How does an antibody grip a surface made largely of loops and short helices, where lysines, polar side chains and exposed backbone lie among scattered nonpolar groups? It has to cover the nonpolar parts without leaving charges or hydrogen-bonding groups unsatisfied. The target here is a bacterial iron-binding zinc finger CDGSH type domain-containing protein, and the binder is an antibody Fv.

Target sequence: MNPVIANNKPCKVTLEKSKEYFFCVCGKSGNQPFCDGSHAGTGLKPKLFTPEKTGSFYLCQCKQSANIPYCDGTHKQFTDAMIGEEGPAIQKGNDEAPDEKTSE

Starting Fv: VH: QVQLQESGPGLVAPSQSLSITCTVSGFSLTRYGVNWVRQPPGKGLEWLGMIFYNGYTLYNSALKSRLSISKDNSKSQVFLKMNSLHTDDTARYYCARQFRDAMDYWGQGTTVTVSS VL: DIVLTQSPASLSASVGETVTITCRASGNIDGFLAWYQQKQGKSPQLLVYYADLLLDGVPSRFSGSGSGTQYSLKINSLQPDDFGSYYCQHSYDLDTFGGGTKLEIK

Structure prediction before any mutation:
Amino acid sequence: MNPVIANNKPCKVTLEKSKEYFFCVCGKSGNQPFCDGSHAGTGLKPKLFTPEKTGSFYLCQCKQSANIPYCDGTHKQFTDAMIGEEGPAIQKGNDEAPDEKTSE
Amino acid sequence: QVQLQESGPGLVAPSQSLSITCTVSGFSLTRYGVNWVRQPPGKGLEWLGMIFYNGYTLYNSALKSRLSISKDNSKSQVFLKMNSLHTDDTARYYCARQFRDAMDYWGQGTTVTVSS
Amino acid sequence: DIVLTQSPASLSASVGETVTITCRASGNIDGFLAWYQQKQGKSPQLLVYYADLLLDGVPSRFSGSGSGTQYSLKINSLQPDDFGSYYCQHSYDLDTFGGGTKLEIK
């Protein structure tokens, strides 16, 4: 399934350096932007990440960022009416390259 | 290293169309969106629109009817088309990489003069 | 659309001074504001995003602040290289730039 659009704005969170966090990828968590187990049965897994510094971060709530868990501006394509809905399929006509989820 | 470079026609007659190409390197258009911004001589910056990594587009509401943004991911190119040019469309046109809710890398811009 | 009003439109200051440039939004933009520097004849360069987050590599004498409809860029201990124009930009819905502030070094 495609991730649910939990919100069309990123959320500001304060995170601690070296602490582990589980980002909600599925969009169904009751504890956005973080995982609460709601991904079960979706085929989507939470993303583990560890911040590089203590401070403020803006995390994706549309769940469509190309740089999860961080906002990359993608949220701007979604309207308020789309909040709570499954996000659109990735647009296949522009680029179908399989991509290196393996490297940056 | 991240680079963006604009290429455009220089001089264009009024009522014609403008086409500008932004060629990018050091990052993938399947991972990053690209914005278009213009600056008339001696004036400030005006956002024109953007194309997201997934191909969705967004436009300045005042210019939306005249603008079209598209891309070719395999060629690392983003295209701006503006129809029905007026002399006040004379400006330096930039493309810039989306970073968070801002623009971190900019091309050096290309000047377009609309003159009869 | 939400309009950004920058003040002052121009400013003269000496090397070593501290200056503050303001950006006022016509509606709440909830911290979705960036600041750019543009030196004459050059492309804009991002300084600050999300109101107060400094881009890596930008000198720490630059700082952003604000919330709601009022935002500021502060430049401590002005250097000759800080001469140029400064623009705020919000991204709350669509992107909009302020009118700019020209900073001239005395």

All structures are computed, and each shift in binding comes from a structure prediction model's assessment of the interface, not from an experiment. Numbering is sequential along each chain. Antibody residues are marked heavy-chain or light-chain, and every variant is compared with the parent, the best design so far.

At the start, heavy-chain CDR-H2 and CDR-H3 cover the target's stretch from Gly73 to Gln77 and reach Gln64, Ala66 and Tyr70. The light chain meets the target's Lys9, Pro10, Tyr58 and Lys76.

What happens with heavy-chain M50D and Y53L, both in CDR-H2?

Result: Predicted affinity falls sharply, and no reliable pose emerges. In the parent, heavy-chain Tyr53 hydrogen-bonds to the target's Gln64 backbone and rests against Ala66 and Thr74, while heavy-chain Met50 grazes Lys76. Leucine cannot make that side-chain bond, and aspartate may be costly to bury, so either change could be responsible.

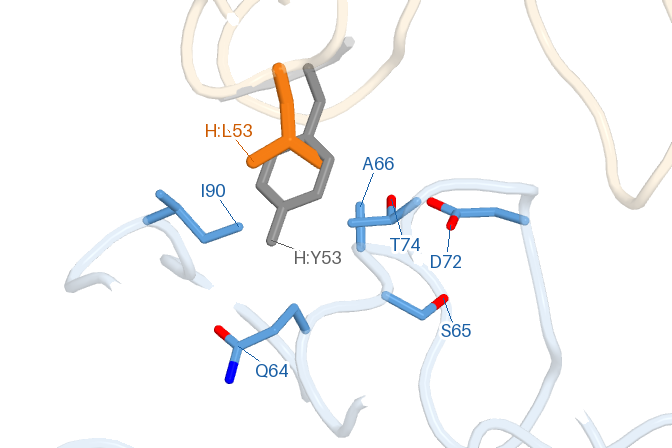
Heavy-chain Y53L near target Gln64, Ala66 and Thr74, with the old side chain gray, the new one orange and target residues blue. Throughout, dashed lines are the polar contacts of just the one model drawn; the text follows the consensus of the predictions, so the two can differ.

How does heavy-chain Y53V fare alongside Y92K and D95S in the light-chain CDR-L3?

Result: The changes are predicted to diminish binding greatly, leaving the placement uncertain. Valine lacks tyrosine's reach and hydroxyl. Light-chain Tyr92 lies against the target's Lys9, where another lysine might be repelled, and serine cannot replace the salt bridge from light-chain Asp95 to target Lys76. These possible costs cannot be separated.

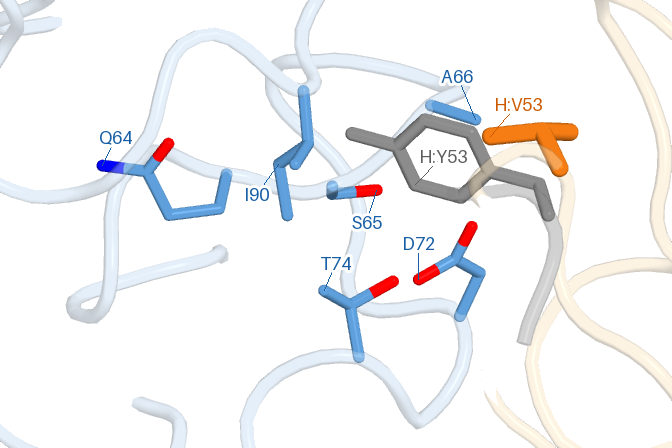
Heavy-chain Y53V beside target Gln64, Ala66 and Thr74.

What follows from removing two charges, with heavy-chain R31S in CDR-H1 and light-chain D95N?

Result: Predicted affinity drops. Heavy-chain position 31 only brushes the target with either residue. Light-chain Asn95, similar in shape to aspartate but neutral, loses the salt bridge to target Lys76, a plausible cause. The pose also moves: heavy-chain Arg100 trades its backbone bond with target Gly73 for interactions with Glu52 and Asn67.

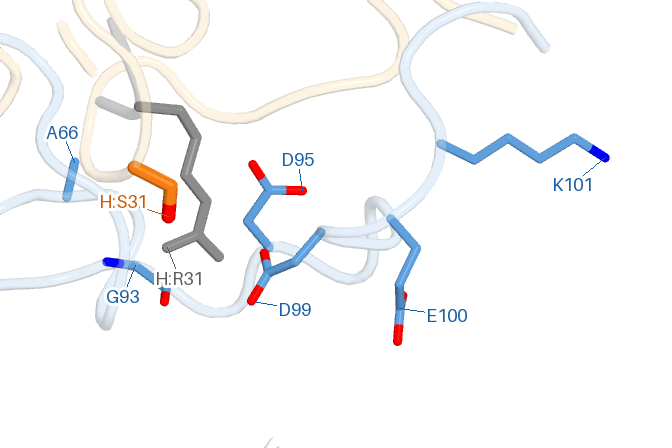
Heavy-chain R31S with target Ala66, Gly93 and Asp95.

What do heavy-chain R31Y and F52Y do together with light-chain F32N in CDR-L1?

Result: They are predicted to diminish binding. Heavy-chain Tyr31 reaches target Lys92 and Gly93. Heavy-chain Tyr52 bonds to the target's Gly73 backbone but gives up phenylalanine's contact with Lys76 and Gln77. Light-chain Asn32 leaves the target's Lys9, Pro10 and Tyr58, which the aromatic ring covers in the parent. The pose shifts and CDR-H3 loses its bonds to target Gly73 and His75, apparently outweighing the gains.

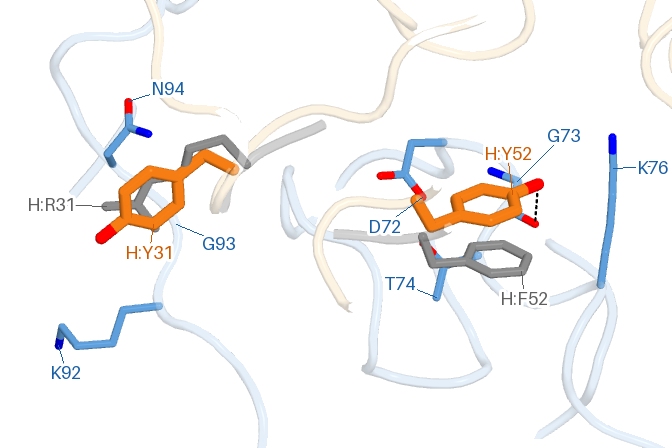
Heavy-chain R31Y and F52Y among target Gly73, Thr74, Lys76, Lys92 and Gly93.

What is the effect of heavy-chain R31I plus Y56Q in CDR-H2?

Result: Predicted affinity holds about level, although the pose moves. Heavy-chain Ile31 skims target Ala66 and Asp72 as arginine does, and heavy-chain Gln56 takes over tyrosine's contact with target Gln77. That contact seems not to require a ring.

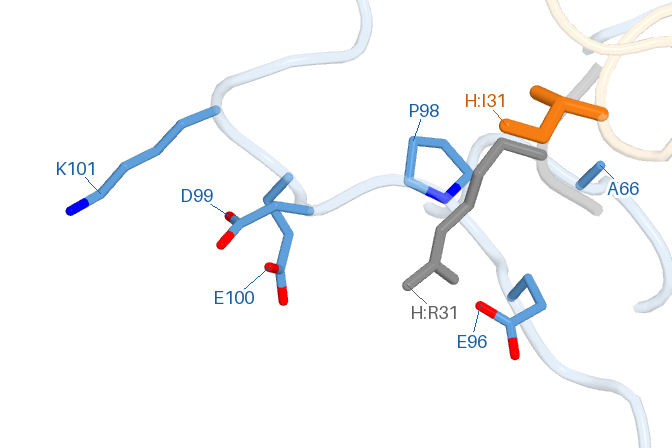
Heavy-chain R31I near target Ala66, Glu96 and Pro98.

How does the interface respond to light-chain S91G and Y92E?

Result: Modelled binding collapses, with no dependable pose. Light-chain Ser91 only grazes target Lys76, but glycine could loosen CDR-L3. Glutamate might attract target Lys9, yet it offers no ring for the lysine's hydrocarbon stem to lie against.

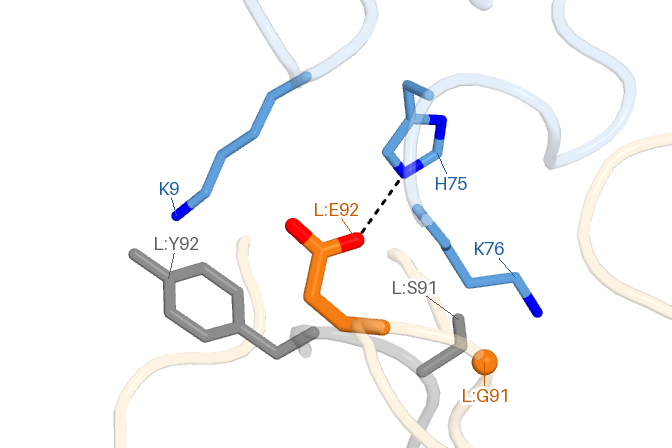
Light-chain Y92E and S91G with target Lys9, His75 and Lys76.

What comes of heavy-chain F52L with R100K in CDR-H3?

Result: Predicted affinity rises, and this variant becomes the parent. Heavy-chain Lys100 keeps the backbone bond to target Gly73 and exchanges arginine's contact with Tyr70 for a salt bridge to Glu104, the target's last residue. Heavy-chain Leu52 still covers target Thr74 and Gln77, though no longer Gly73 or Lys76. The new charge pair may help, but neither change is isolated.

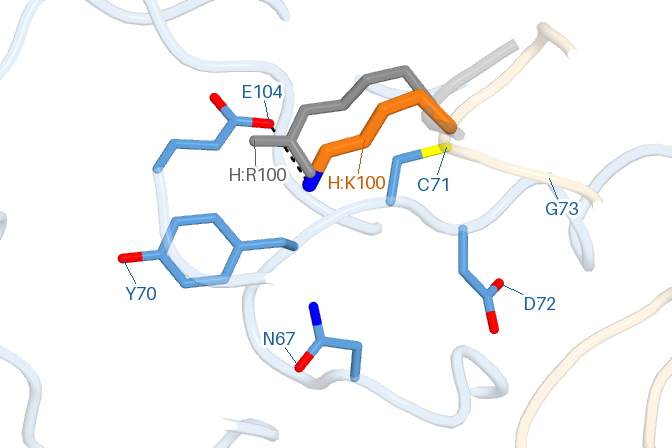
Heavy-chain R100K with target Tyr70, Gly73 and Glu104.

What if heavy-chain K100R restores the arginine while light-chain G31A alters CDR-L1?

Result: Expected binding is essentially unchanged. Heavy-chain Arg100 returns to target Tyr70, keeping the Gly73 bond but losing Glu104, and light-chain Ala31 just reaches target Tyr58. Unless the alanine compensates, the salt bridge alone does not explain the preceding gain. The parent keeps its lysine.

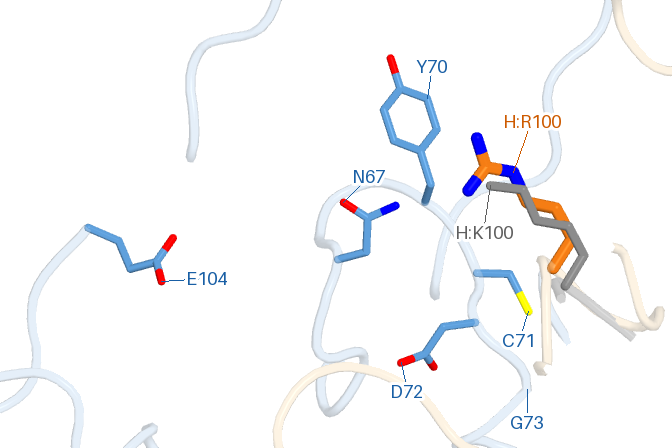
Heavy-chain K100R with target Tyr70, Gly73 and Glu104.

What happens when heavy-chain N54F joins light-chain Y50D in CDR-L2?

Result: A steep fall in affinity is predicted, and the model cannot settle on a pose. Heavy-chain Asn54 hydrogen-bonds to target Gln77, which a phenyl ring cannot do. Light-chain Tyr50 sits against target Tyr58, a partner likely to suit a ring better than a small charged group.

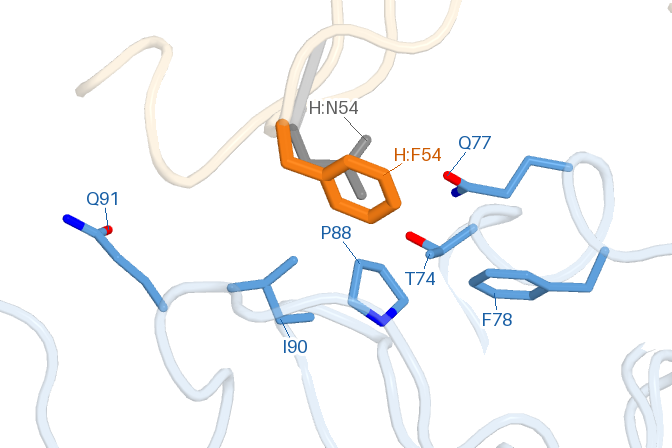
Heavy-chain N54F near target Gln77, Phe78 and Gln91.

How do heavy-chain Y32R and L52W combine with light-chain Y92N?

Result: They are predicted to diminish binding severely, and no convincing complex forms. Heavy-chain Tyr32, in CDR-H1, has no lasting target contact to lose. Tryptophan may crowd the target's Thr74 and Gln77, where heavy-chain Leu52 fits, and asparagine removes the light-chain ring beside target Lys9.

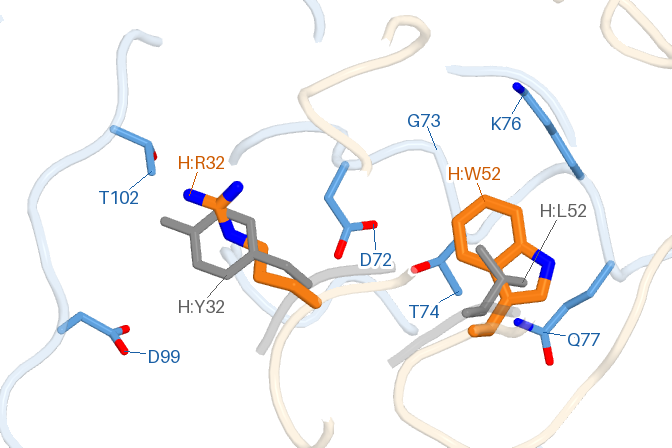
Heavy-chain L52W and Y32R with target Thr74, Gln77, Asp99 and Thr102.

What about heavy-chain Y32R with heavy-chain F99I in CDR-H3 and light-chain L53D in CDR-L2?

Result: Predicted affinity declines. Heavy-chain Arg32 finds no steady partner, and heavy-chain Ile99 loses phenylalanine's faint contact with target Glu104. Light-chain Asp53 only skirts target Tyr58, against which leucine packs, and light-chain Phe32 also comes away from that ring. Thinner nonpolar cover on Tyr58 is a likely contributor.

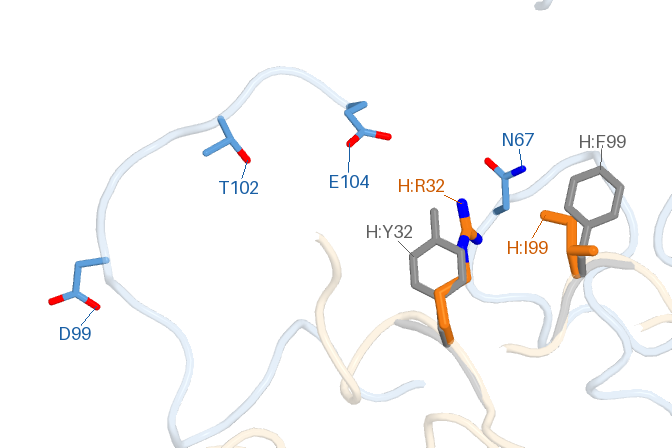
Heavy-chain Y32R and F99I near target Asn67, Asp99, Thr102 and Glu104.

Where does heavy-chain Y53H with light-chain Y92E lead?

Result: The pair is predicted to diminish binding. Heavy-chain His53 keeps the bond to the target's Gln64 backbone and adds bonds to Thr74 and Gln91, but loses Ser65 and Asn94, which tyrosine reaches in this parent. Light-chain Glu92 forms a salt bridge with target Lys9 in place of packing and a backbone bond, while light-chain Phe32 slips off target Tyr58. The new polar interactions apparently fail to repay these losses.

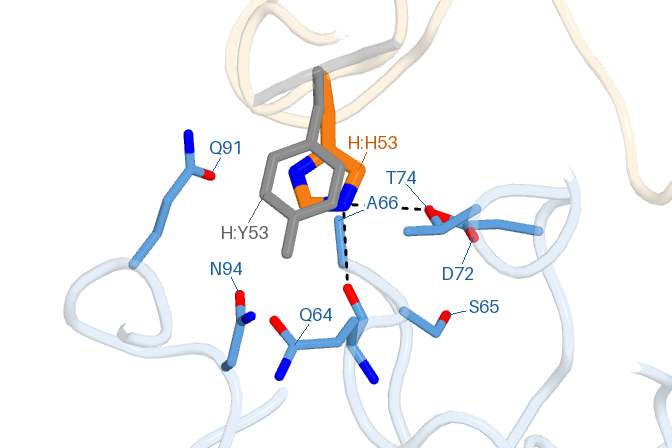
Heavy-chain Y53H with target Gln64, Thr74, Gln91 and Asn94.

What do heavy-chain G26F in CDR-H1 and heavy-chain L52F and Y56W in CDR-H2 do together?

Result: They are predicted to boost binding, and all are carried into the new parent. Heavy-chain Trp56 extends beyond target Gln77 onto Phe78, Met82 and Pro88, a nonpolar patch suited to its broad ring. Heavy-chain Phe52 regains target Lys76, while heavy-chain Phe26 stays clear of the target. In CDR-H3, Phe99 now meets target Ser103, and Lys100 adds bonds to the target backbone at Cys71 and Ser103. Tryptophan is an appealing explanation, though it is not tested alone.

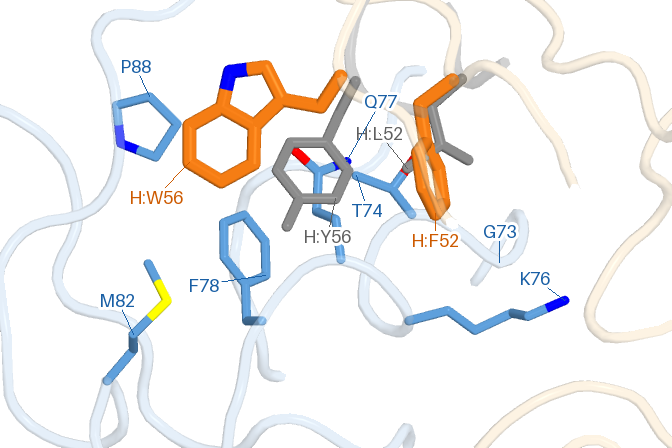
Heavy-chain L52F and Y56W with target Lys76, Gln77, Phe78, Met82 and Pro88.

How does heavy-chain F52Y fare with light-chain D52L in CDR-L2 and light-chain S91L?

Result: Predicted affinity plunges, with no trustworthy pose. Heavy-chain Phe52 nestles against target Thr74, Lys76 and Gln77, where an added hydroxyl may fit poorly. Light-chain Asp52 and Ser91 only brush target Lys12 and Lys76 respectively, so their contacts explain little, although leucine could disturb either loop.

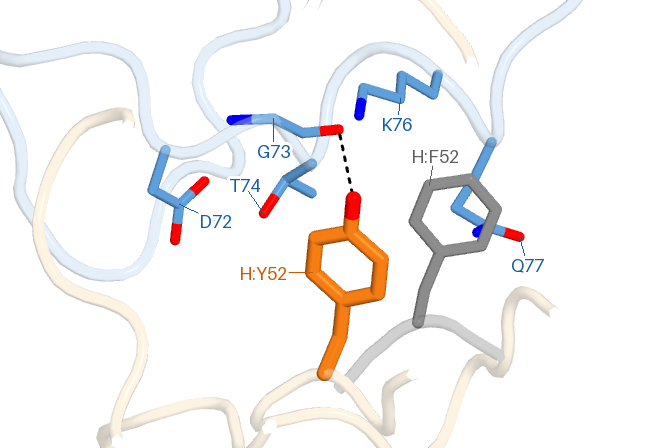
Heavy-chain F52Y beside target Gly73, Thr74, Lys76 and Gln77.

What is the outcome of heavy-chain W56Y and K100R, both returns to starting residues?

Result: Predicted affinity falls. Heavy-chain Tyr56 keeps only target Gln77, uncovering Phe78, Met82 and Pro88. Heavy-chain Arg100 regains target Tyr70 but loses the bonds to the Cys71, Ser103 and Glu104 backbone, and heavy-chain Phe99 leaves Ser103. Since K100R is tolerated in an earlier variant, losing tryptophan is the likelier cause, although lysine may matter more in this parent.

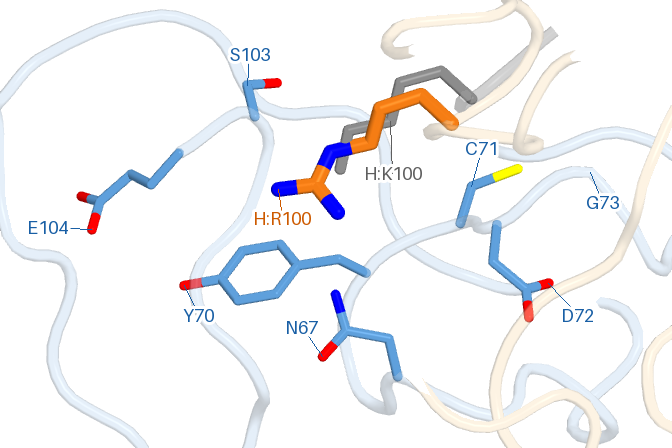
Heavy-chain K100R with target Tyr70, Cys71, Gly73, Ser103 and Glu104.

The best design overall is therefore the current parent, which differs from the start by heavy-chain G26F, Y56W and R100K. It is predicted to bind better than the starting Fv, with moderate confidence in the modelled interface.

Final Fv: VH: QVQLQESGPGLVAPSQSLSITCTVSFFSLTRYGVNWVRQPPGKGLEWLGMIFYNGWTLYNSALKSRLSISKDNSKSQVFLKMNSLHTDDTARYYCARQFKDAMDYWGQGTTVTVSS VL: DIVLTQSPASLSASVGETVTITCRASGNIDGFLAWYQQKQGKSPQLLVYYADLLLDGVPSRFSGSGSGTQYSLKINSLQPDDFGSYYCQHSYDLDTFGGGTKLEIK

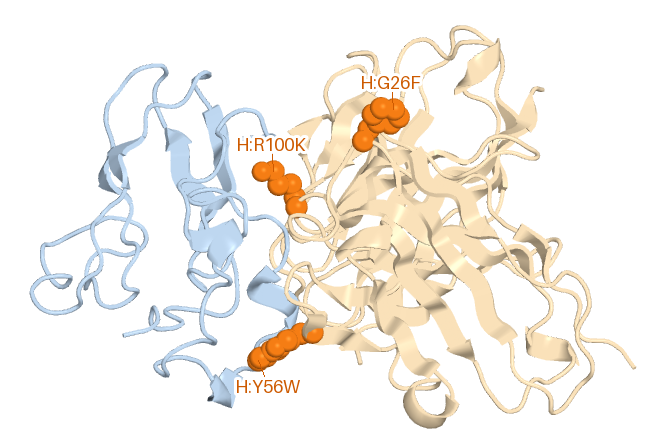
The final complex, with the target pale blue, the binder pale orange and side chains that differ from the start as orange spheres.

What does this target want from a binder? Because every variant combines changes, preferences at single positions remain inferences. The predictions favor heavy-chain Trp56 over the target's nonpolar patch, phenylalanine or leucine at heavy-chain 52 against Thr74 and Gln77, and heavy-chain Tyr53 and Asn54 as hydrogen-bond partners for Gln64 and Gln77. Heavy-chain Leu58 covers target Lys76, and heavy-chain Asp101 bonds to His75. Heavy-chain 100 holds target Gly73 through its backbone, with lysine perhaps preferable to arginine.

On the light chain, the predictions favor Phe32, Tyr50 and Leu53 around target Tyr58, Tyr92 against Lys9, and acidic Asp95 opposite Lys76. They argue against charged or small polar replacements for those rings and that leucine, neutralizing light-chain Asp95, aliphatic residues at heavy-chain 53, and anything larger than phenylalanine at heavy-chain 52.